Client: What surface of the target does this minibinder cover?

Consultant: A mostly helical face of TusA, a tRNA 2-thiouridine synthesizing protein from Alphaproteobacteria, where charged residues border a hydrophobic patch. The structures here are modeled, so every effect on binding is a prediction too, not a measurement.

Client: The target sequence is: MADSDTLLDLRGLKCPLPALKTRKALSRVAAGTVIRVECTDPMAAIDIPHLIGDTGDHIEEQSREGDLLVFRIRKA

The starting binder is: SRFMRLRNKIAKMSVKKKIKLLEILKEKYKNDKELAENIEEVIKILKEKGGRSSFRHIMAASVIAGGILGEEKIKKELVREKKDVLKND

Computed backbone of the complex, before any changes:
Amino acid sequence: MADSDTLLDLRGLKCPLPALKTRKALSRVAAGTVIRVECTDPMAAIDIPHLIGDTGDHIEEQSREGDLLVFRIRKA
Amino acid sequence: SRFMRLRNKIAKMSVKKKIKLLEILKEKYKNDKELAENIEEVIKILKEKGGRSSFRHIMAASVIAGGILGEEKIKKELVREKKDVLKND
Repeated sequence: MADSDTLLDLRGLKCPLPALKTRKALSRVAAGTVIRVECTDPMAAIDIPHLIGDTGDHIEEQSREGDLLVFRIRKA
Repeated sequence: SRFMRLRNKIAKMSVKKKIKLLEILKEKYKNDKELAENIEEVIKILKEKGGRSSFRHIMAASVIAGGILGEEKIKKELVREKKDVLKND
């Protein structure tokens, strides 16, 4: 995790909570901030990209390791 | 899946109808403060001005669909109304 990343640990949460909490976190940070979202609900792979399309922020990295989904999202 | 099909149907409902369903769920779950706060946040998102985004409707539909599939009492109320409609099909 990069030194500037803000961790948002959403493991165990189910749809729509990962997207809802990610939206809330993005509304509270300054432009340029990177939020690292970690979640385990496979629906997040659908919901979070839809959220980011709505907010205009940027998914810089998206990965999956087993059940763990990781998004690095930069606030625009 | 059954969740996705229900979510897609609910997403097409009017904003006013979705808010009415969310208010019912909020009252049902008023003793679970975290859930009630999350439902209220979804209501606020639906009411935000300037949105053409489908995300707001999809998120509200997810909450409503989850409530319907997970809540027997709300499920029975919706089945009762659907039963009346199905008699005319």

The first trial is E34Y+N38V+S53N, on a binder with no reliable pose. Does this variant hold the target more tightly?

Consultant: Seemingly not; its predicted grip stays similar, and its placement remains uncertain.

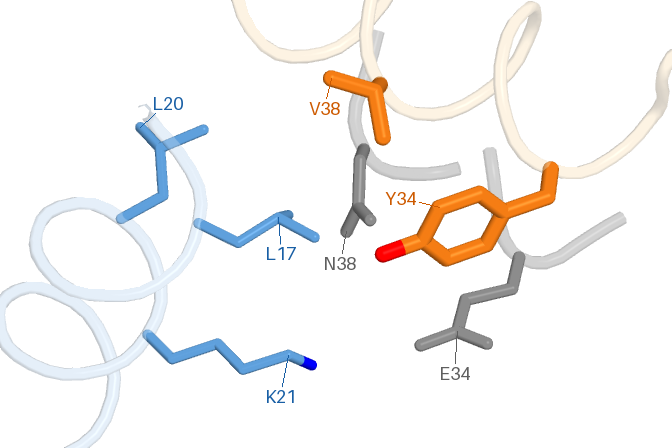
N38V and E34Y near target Leu17, Leu20 and Lys21, with old side chains gray, new ones orange and target residues blue. The close-ups each come from a single predicted structure, whose polar contacts are dashed; only those that persist from model to model count as bonds in the text.

Client: Consider E48V+R56K+M59R, also on the starting design. Does it raise, lower or preserve binding?

Consultant: Lowers it, by prediction. Without a settled pose, contacts cannot say why.

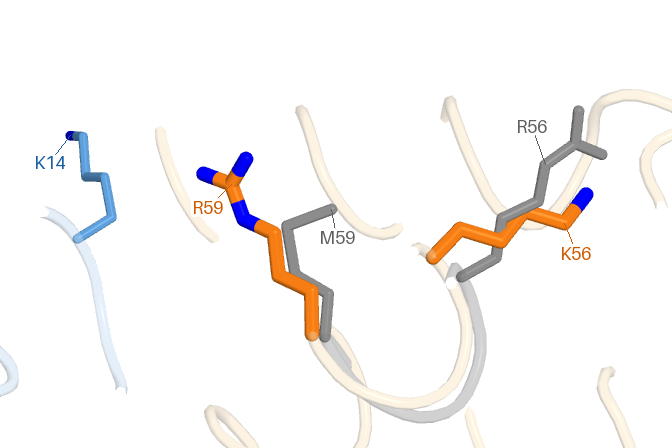
M59R and R56K near target Lys14, with the old binder overlaid on the new pose.

Client: Does V42I+M59G weaken or strengthen binding?

Consultant: Weakens it, in the model. Glycine may destabilize binder helix 4, but there is still no dependable interface to inspect.

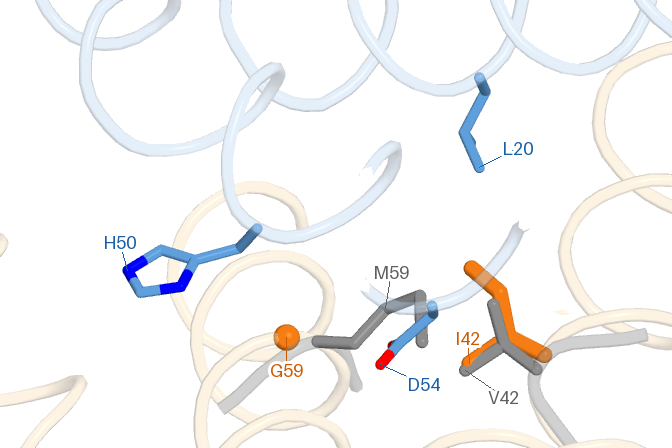
M59G and V42I near target Leu20, His50 and Asp54, with the old binder overlaid.

Client: Does the R7N+F55Q+V63I variant hold on more tightly?

Consultant: Seemingly not; its predicted grip loosens, with no clear pose to explain it. The starting design remains the current lead.

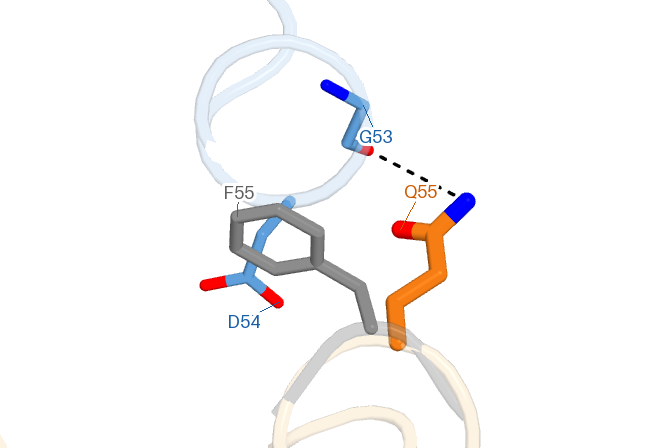
F55Q near target Gly53 and Asp54, with the old binder overlaid.

Client: Consider S62A+G66R+I74T. Does binding rise, fall or hold?

Consultant: It is predicted to rise, making this the current lead, and a pose emerges. Binder Arg66 hydrogen-bonds to the backbone of target Cys15, Ala62 grazes target Cys15 and Pro16, and Thr74 makes no lasting contact. Arginine's long reach may anchor helix 4 to this target loop, though no change is tested alone.

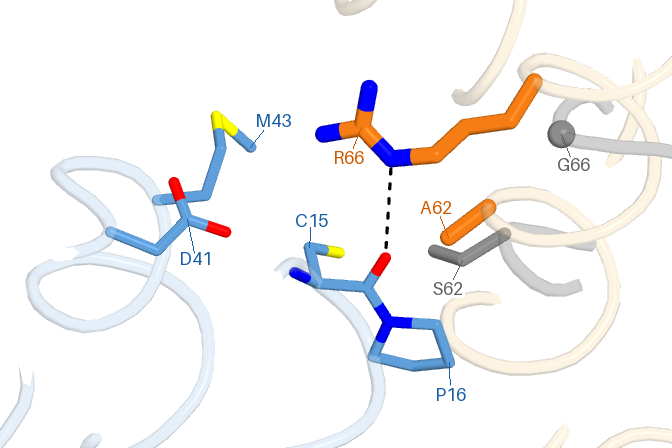
S62A and G66R near target Cys15, Pro16, Asp41 and Met43.

Client: Binder Asn38 grazes target Leu17, while Lys75 and Leu78 have no regular partners. Does N38D+K75F+L78S weaken or strengthen binding?

Consultant: Strengthens it greatly, by prediction, and this becomes the current lead. Asp38 packs against target Leu17 and Leu20 and forms salt bridges with Lys21 and Lys24. Binder Phe75 covers target Pro16 and Leu17, and the backbones of binder residues 75 and 77 hydrogen-bond to those of target Lys14 and Gly12. Matching both charge and hydrophobic surface probably helps.

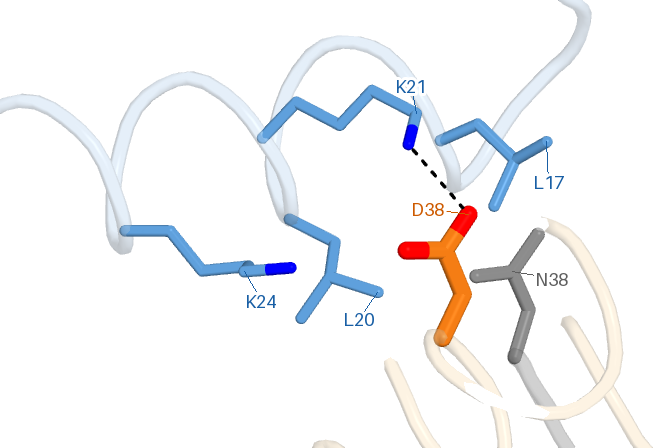
N38D near target Leu17, Leu20, Lys21 and Lys24.

Client: Binder Phe3 touches target Cys15, Met59 covers target Pro16 and Leu20, and Arg66 lies against target Lys14 while bonding to Cys15. Does F3S+M59V+R66D tighten the hold?

Consultant: Seemingly not; the predicted grip loosens sharply and the pose becomes uncertain. Smaller side chains probably lose packing, and aspartate cannot donate arginine's hydrogen bond.

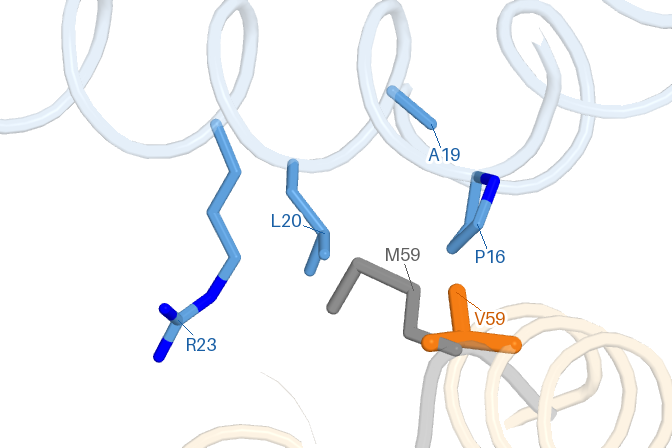
M59V near target Pro16, Ala19, Leu20 and Arg23.

Client: Consider I45Y+F55T+E77Q. Ile45 touches target Arg23; Phe55 meets target Ala19, Asp47, His50, Leu51 and Asp54; Glu77 meets target Gly12, Lys14 and Thr40. Is binding raised, lowered or preserved?

Consultant: Lowered, in the model. Tyr45 gains a hydrogen bond to target Asp54, but Thr55 no longer reaches target Ala19 or Asp47, and Gln77 only skims the target loop. Those losses may outweigh the gain.

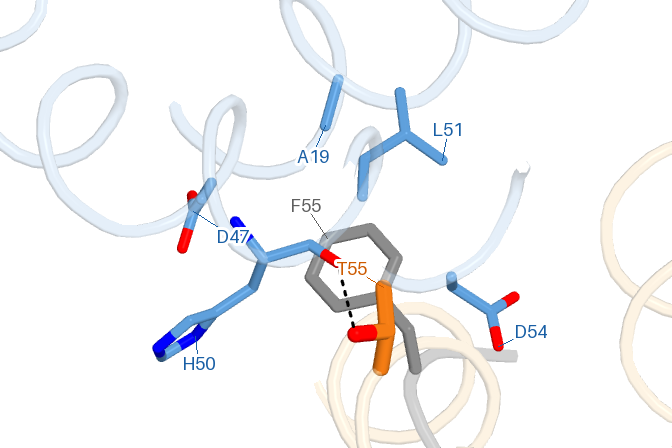
F55T near target Ala19, Asp47, His50, Leu51 and Asp54.

Client: Binder Ile58 brushes target His50, and Arg66 bonds to target Cys15. Does I58K+R66A weaken or strengthen binding?

Consultant: Weakens it greatly, by prediction. Neither new residue keeps a contact, and binder Phe55 leaves target Ala19. Losing the arginine anchor is a plausible cause.

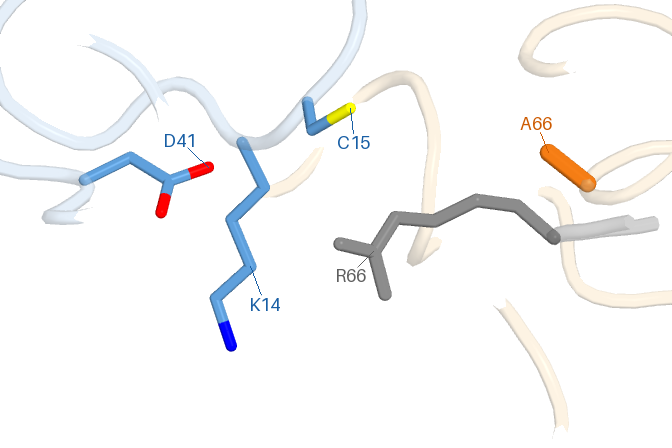
R66A near target Lys14, Cys15 and Asp41.

Client: M4H+R66L replaces that same arginine and Met4, which rests on target Met43. Does this variant hold on more tightly?

Consultant: Seemingly not; its computed grip is far looser, with no trustworthy pose. Leucine offers bulk without a side-chain hydrogen bond, and histidine may suit the target's methionine poorly.

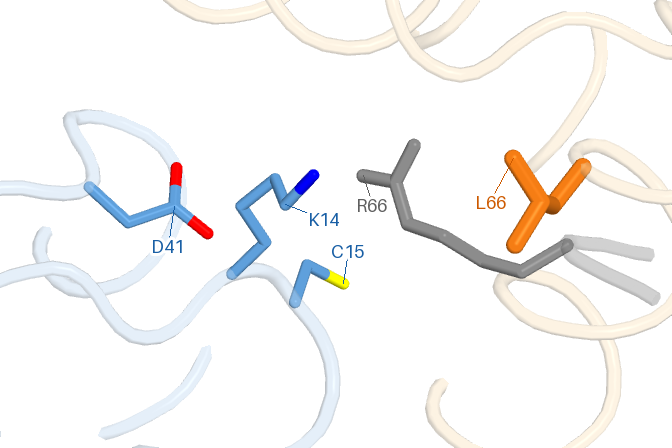
R66L near target Lys14, Cys15 and Asp41.

Client: Consider E34W+R56Q+M59F. Glu34 pairs with target Lys21, Arg56 has no stable partner, and Met59 covers target Pro16 and Leu20. Does binding rise, fall or hold?

Consultant: It falls steeply in the prediction, leaving no defined pose. A lost salt bridge and a rigid ring replacing flexible methionine could both contribute.

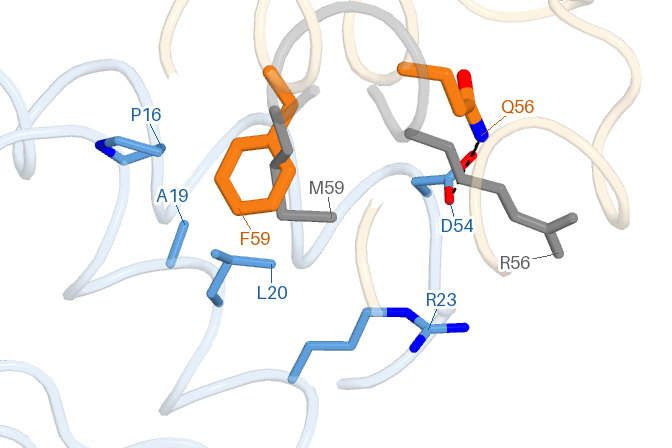
M59F and R56Q near target Pro16, Ala19, Leu20, Arg23 and Asp54.

Client: Does F3V+I58T+E77L weaken or strengthen binding? The old residues meet target Cys15, His50 and the Gly12 loop, respectively.

Consultant: Weakens it greatly, in the model. Thr58 rests against target His50, but Val3 and Leu77 lose contact, and binder Phe55 loses its bond to target Asp54. The interface probably loosens in several places.

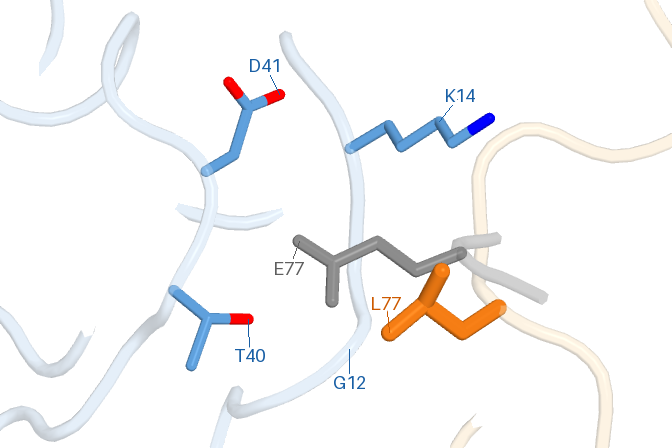
E77L near target Gly12, Lys14, Thr40 and Asp41.

Client: Neither binder Ile68 nor Lys82 consistently touches the target. Does I68E+K82F tighten the hold?

Consultant: Seemingly yes, by a large predicted margin, so this is now the current lead. Phe82 settles against target Leu20, while Glu68 has no steady partner. The pose shifts: binder Arg7 and Ile58 now pack against target Cys15 and His50, respectively, while binder Glu34 loses its salt bridge and Asp38 its leucine contacts. Covering Leu20 with a nonpolar ring may favor this arrangement.

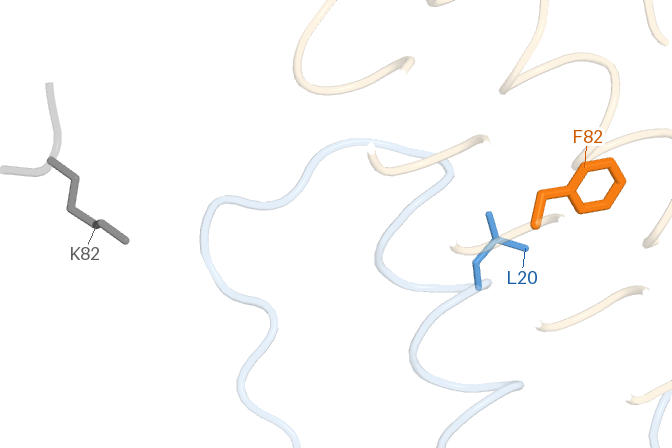
K82F near target Leu20, with the old binder overlaid.

Client: Consider V63I+F82Y. Val63 brushes target Pro16, and Phe82 covers target Leu20. Does it raise, lower or preserve binding?

Consultant: Lowers it sharply, by prediction. Ile63 packs against Pro16, but Tyr82 disengages and the binder moves back toward its earlier contacts. The added hydroxyl may be unwelcome beside leucine, though Ile63 could share the blame.

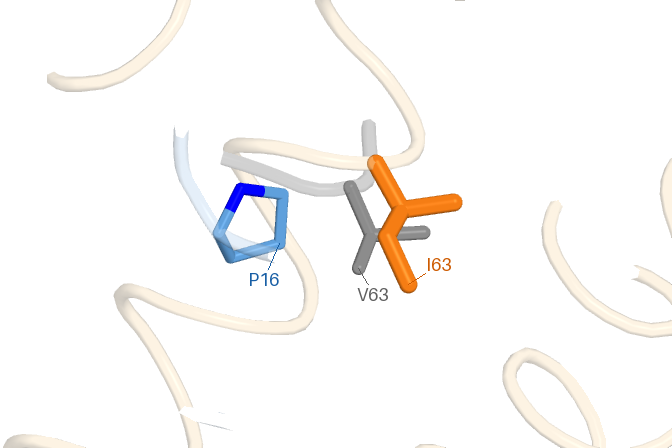
V63I near target Pro16.

Client: Binder Thr74 skims target Lys14, Cys15 and Leu17, and Val85 meets target Leu20 and Arg23. Does T74D+V85Y weaken or strengthen binding?

Consultant: Neither; predicted binding is steady, and the current lead stays. Asp74 forms a salt bridge with Lys14 and Tyr85 keeps valine's partners, but binder Phe55 and Met59 lose some packing, perhaps canceling the gain.

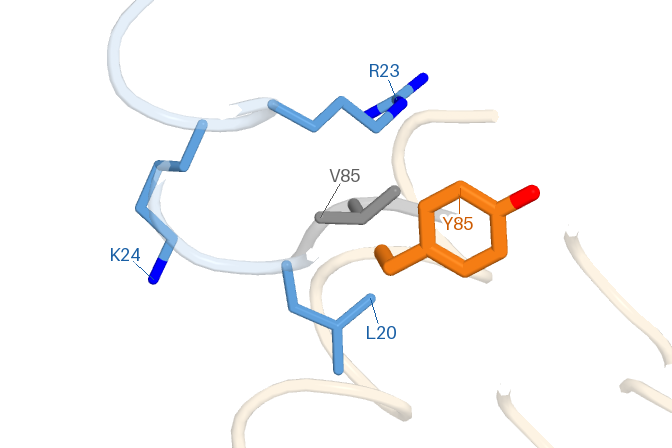
V85Y near target Leu20, Arg23 and Lys24.

Client: Binder Arg66 still bonds to target Cys15, near the like-charged Lys14. Binder Ser78 touches target Pro16, and Glu81 spans target Leu17 and Leu20 while pairing with Lys21 and Lys24. Does R66F+S78M+E81Y grip more tightly?

Consultant: Seemingly not; the modeled grip loosens greatly. All the new residues pack against the target, but the hydrogen bond and salt bridges vanish, as does binder Glu77's bridge to target Lys21. Packing apparently cannot replace them.

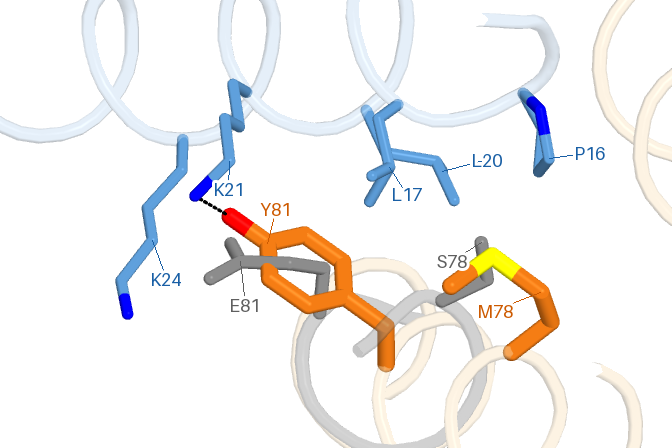
E81Y and S78M near target Pro16, Leu17, Leu20, Lys21 and Lys24.

Client: Consider E77D+D89E. Glu77 touches target Leu17 and pairs with Lys21, while Asp89 pairs with target Arg23. Is binding raised, lowered or preserved?

Consultant: Preserved, by prediction, and the changes are not kept. Asp77 still touches Leu17 and Glu89 grazes Arg23. Both salt bridges go, suggesting they contribute little.

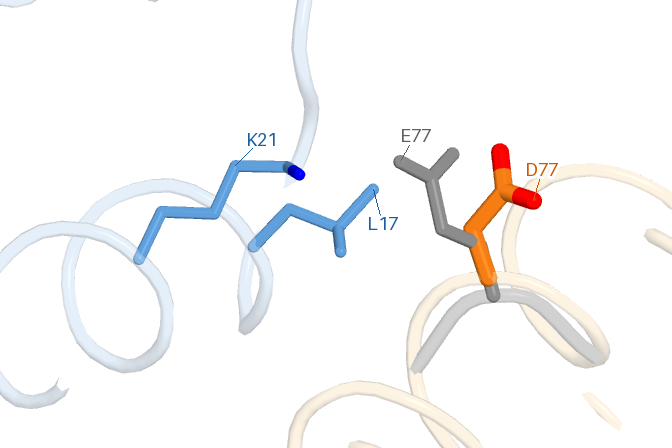
E77D near target Leu17 and Lys21.

Client: Does F3I+E81D+V85N weaken or strengthen binding? Phe3 rests on target Cys15, Glu81 pairs with target Lys21 and Lys24, and Val85 meets target Leu20 and Arg23.

Consultant: Neither; it is computed to be steady, so the current lead stands. Ile3 only brushes Cys15, Asp81 keeps the Lys21 bridge, and Asn85 gains a backbone hydrogen bond with Arg23. A new salt bridge from binder Arg66 to target Asp41 may offset lost contacts.

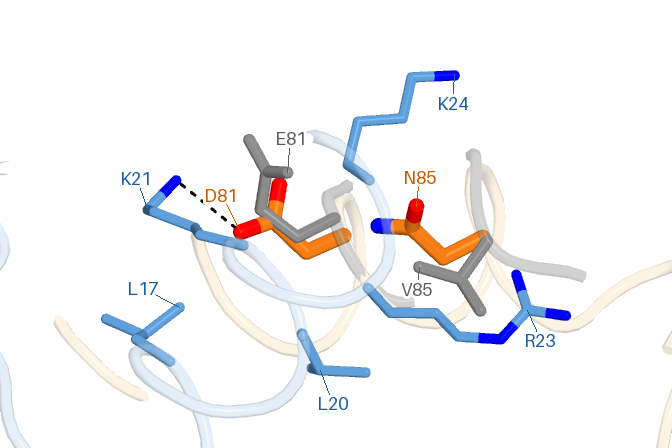
E81D and V85N near target Leu17, Leu20, Lys21, Arg23 and Lys24.

Client: Binder Phe55 sits among target Ala19, His50, Leu51 and Asp54, and Ser78 touches target Pro16. Does F55Y+S78L hold on more tightly?

Consultant: Seemingly not; the predicted grip is far looser. Tyr55 loses Ala19 and His50. Leu78 reaches target Leu17, while binder Glu77 loses its contacts, as it does alongside Met78. Either the hydroxyl or crowding at position 78 could be responsible.

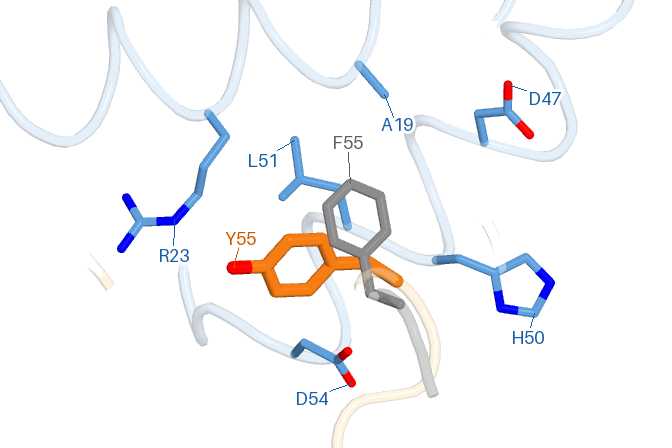
F55Y near target Ala19, His50, Leu51 and Asp54.

Client: Which design comes out best overall?

Consultant: The one carrying N38D+S62A+G66R+I68E+I74T+K75F+L78S+K82F, which has a confidently modeled interface and is predicted to bind far better than the start. Its sequence is: SRFMRLRNKIAKMSVKKKIKLLEILKEKYKNDKELAEDIEEVIKILKEKGGRSSFRHIMAAAVIARGELGEEKTFKESVREFKDVLKND

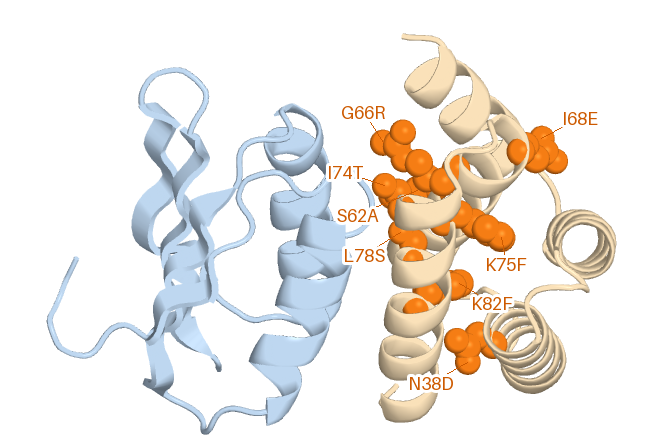
The final complex, with the target pale blue, the binder pale orange and changed side chains as orange spheres.

Client: What does this target want from a binder?

Consultant: The predictions favor a nonpolar center on binder helices 4 and 5: Phe55 against target Ala19, His50 and Leu51, flexible Met59 across target Pro16, Ala19 and Leu20, and Phe82 on target Leu20. The binder's small Ala62 and Ser78 fit beside target Pro16, and its Arg66 donates a hydrogen bond to the target's Cys15 backbone. Binder helix 1 adds packing on target Cys15 and Met43 and a salt bridge to Asp47.

At the rim, they favor acidic binder residues, such as Glu81 and Asp84, facing target Lys21 and Lys24, with room for variation at binder positions 74, 77, 81, 85 and 89. They disfavor replacing binder Arg66 or Met59, putting tyrosine at 55 or 82, and adding bulk at 78. Because every trial combines changes, each of these preferences remains an inference.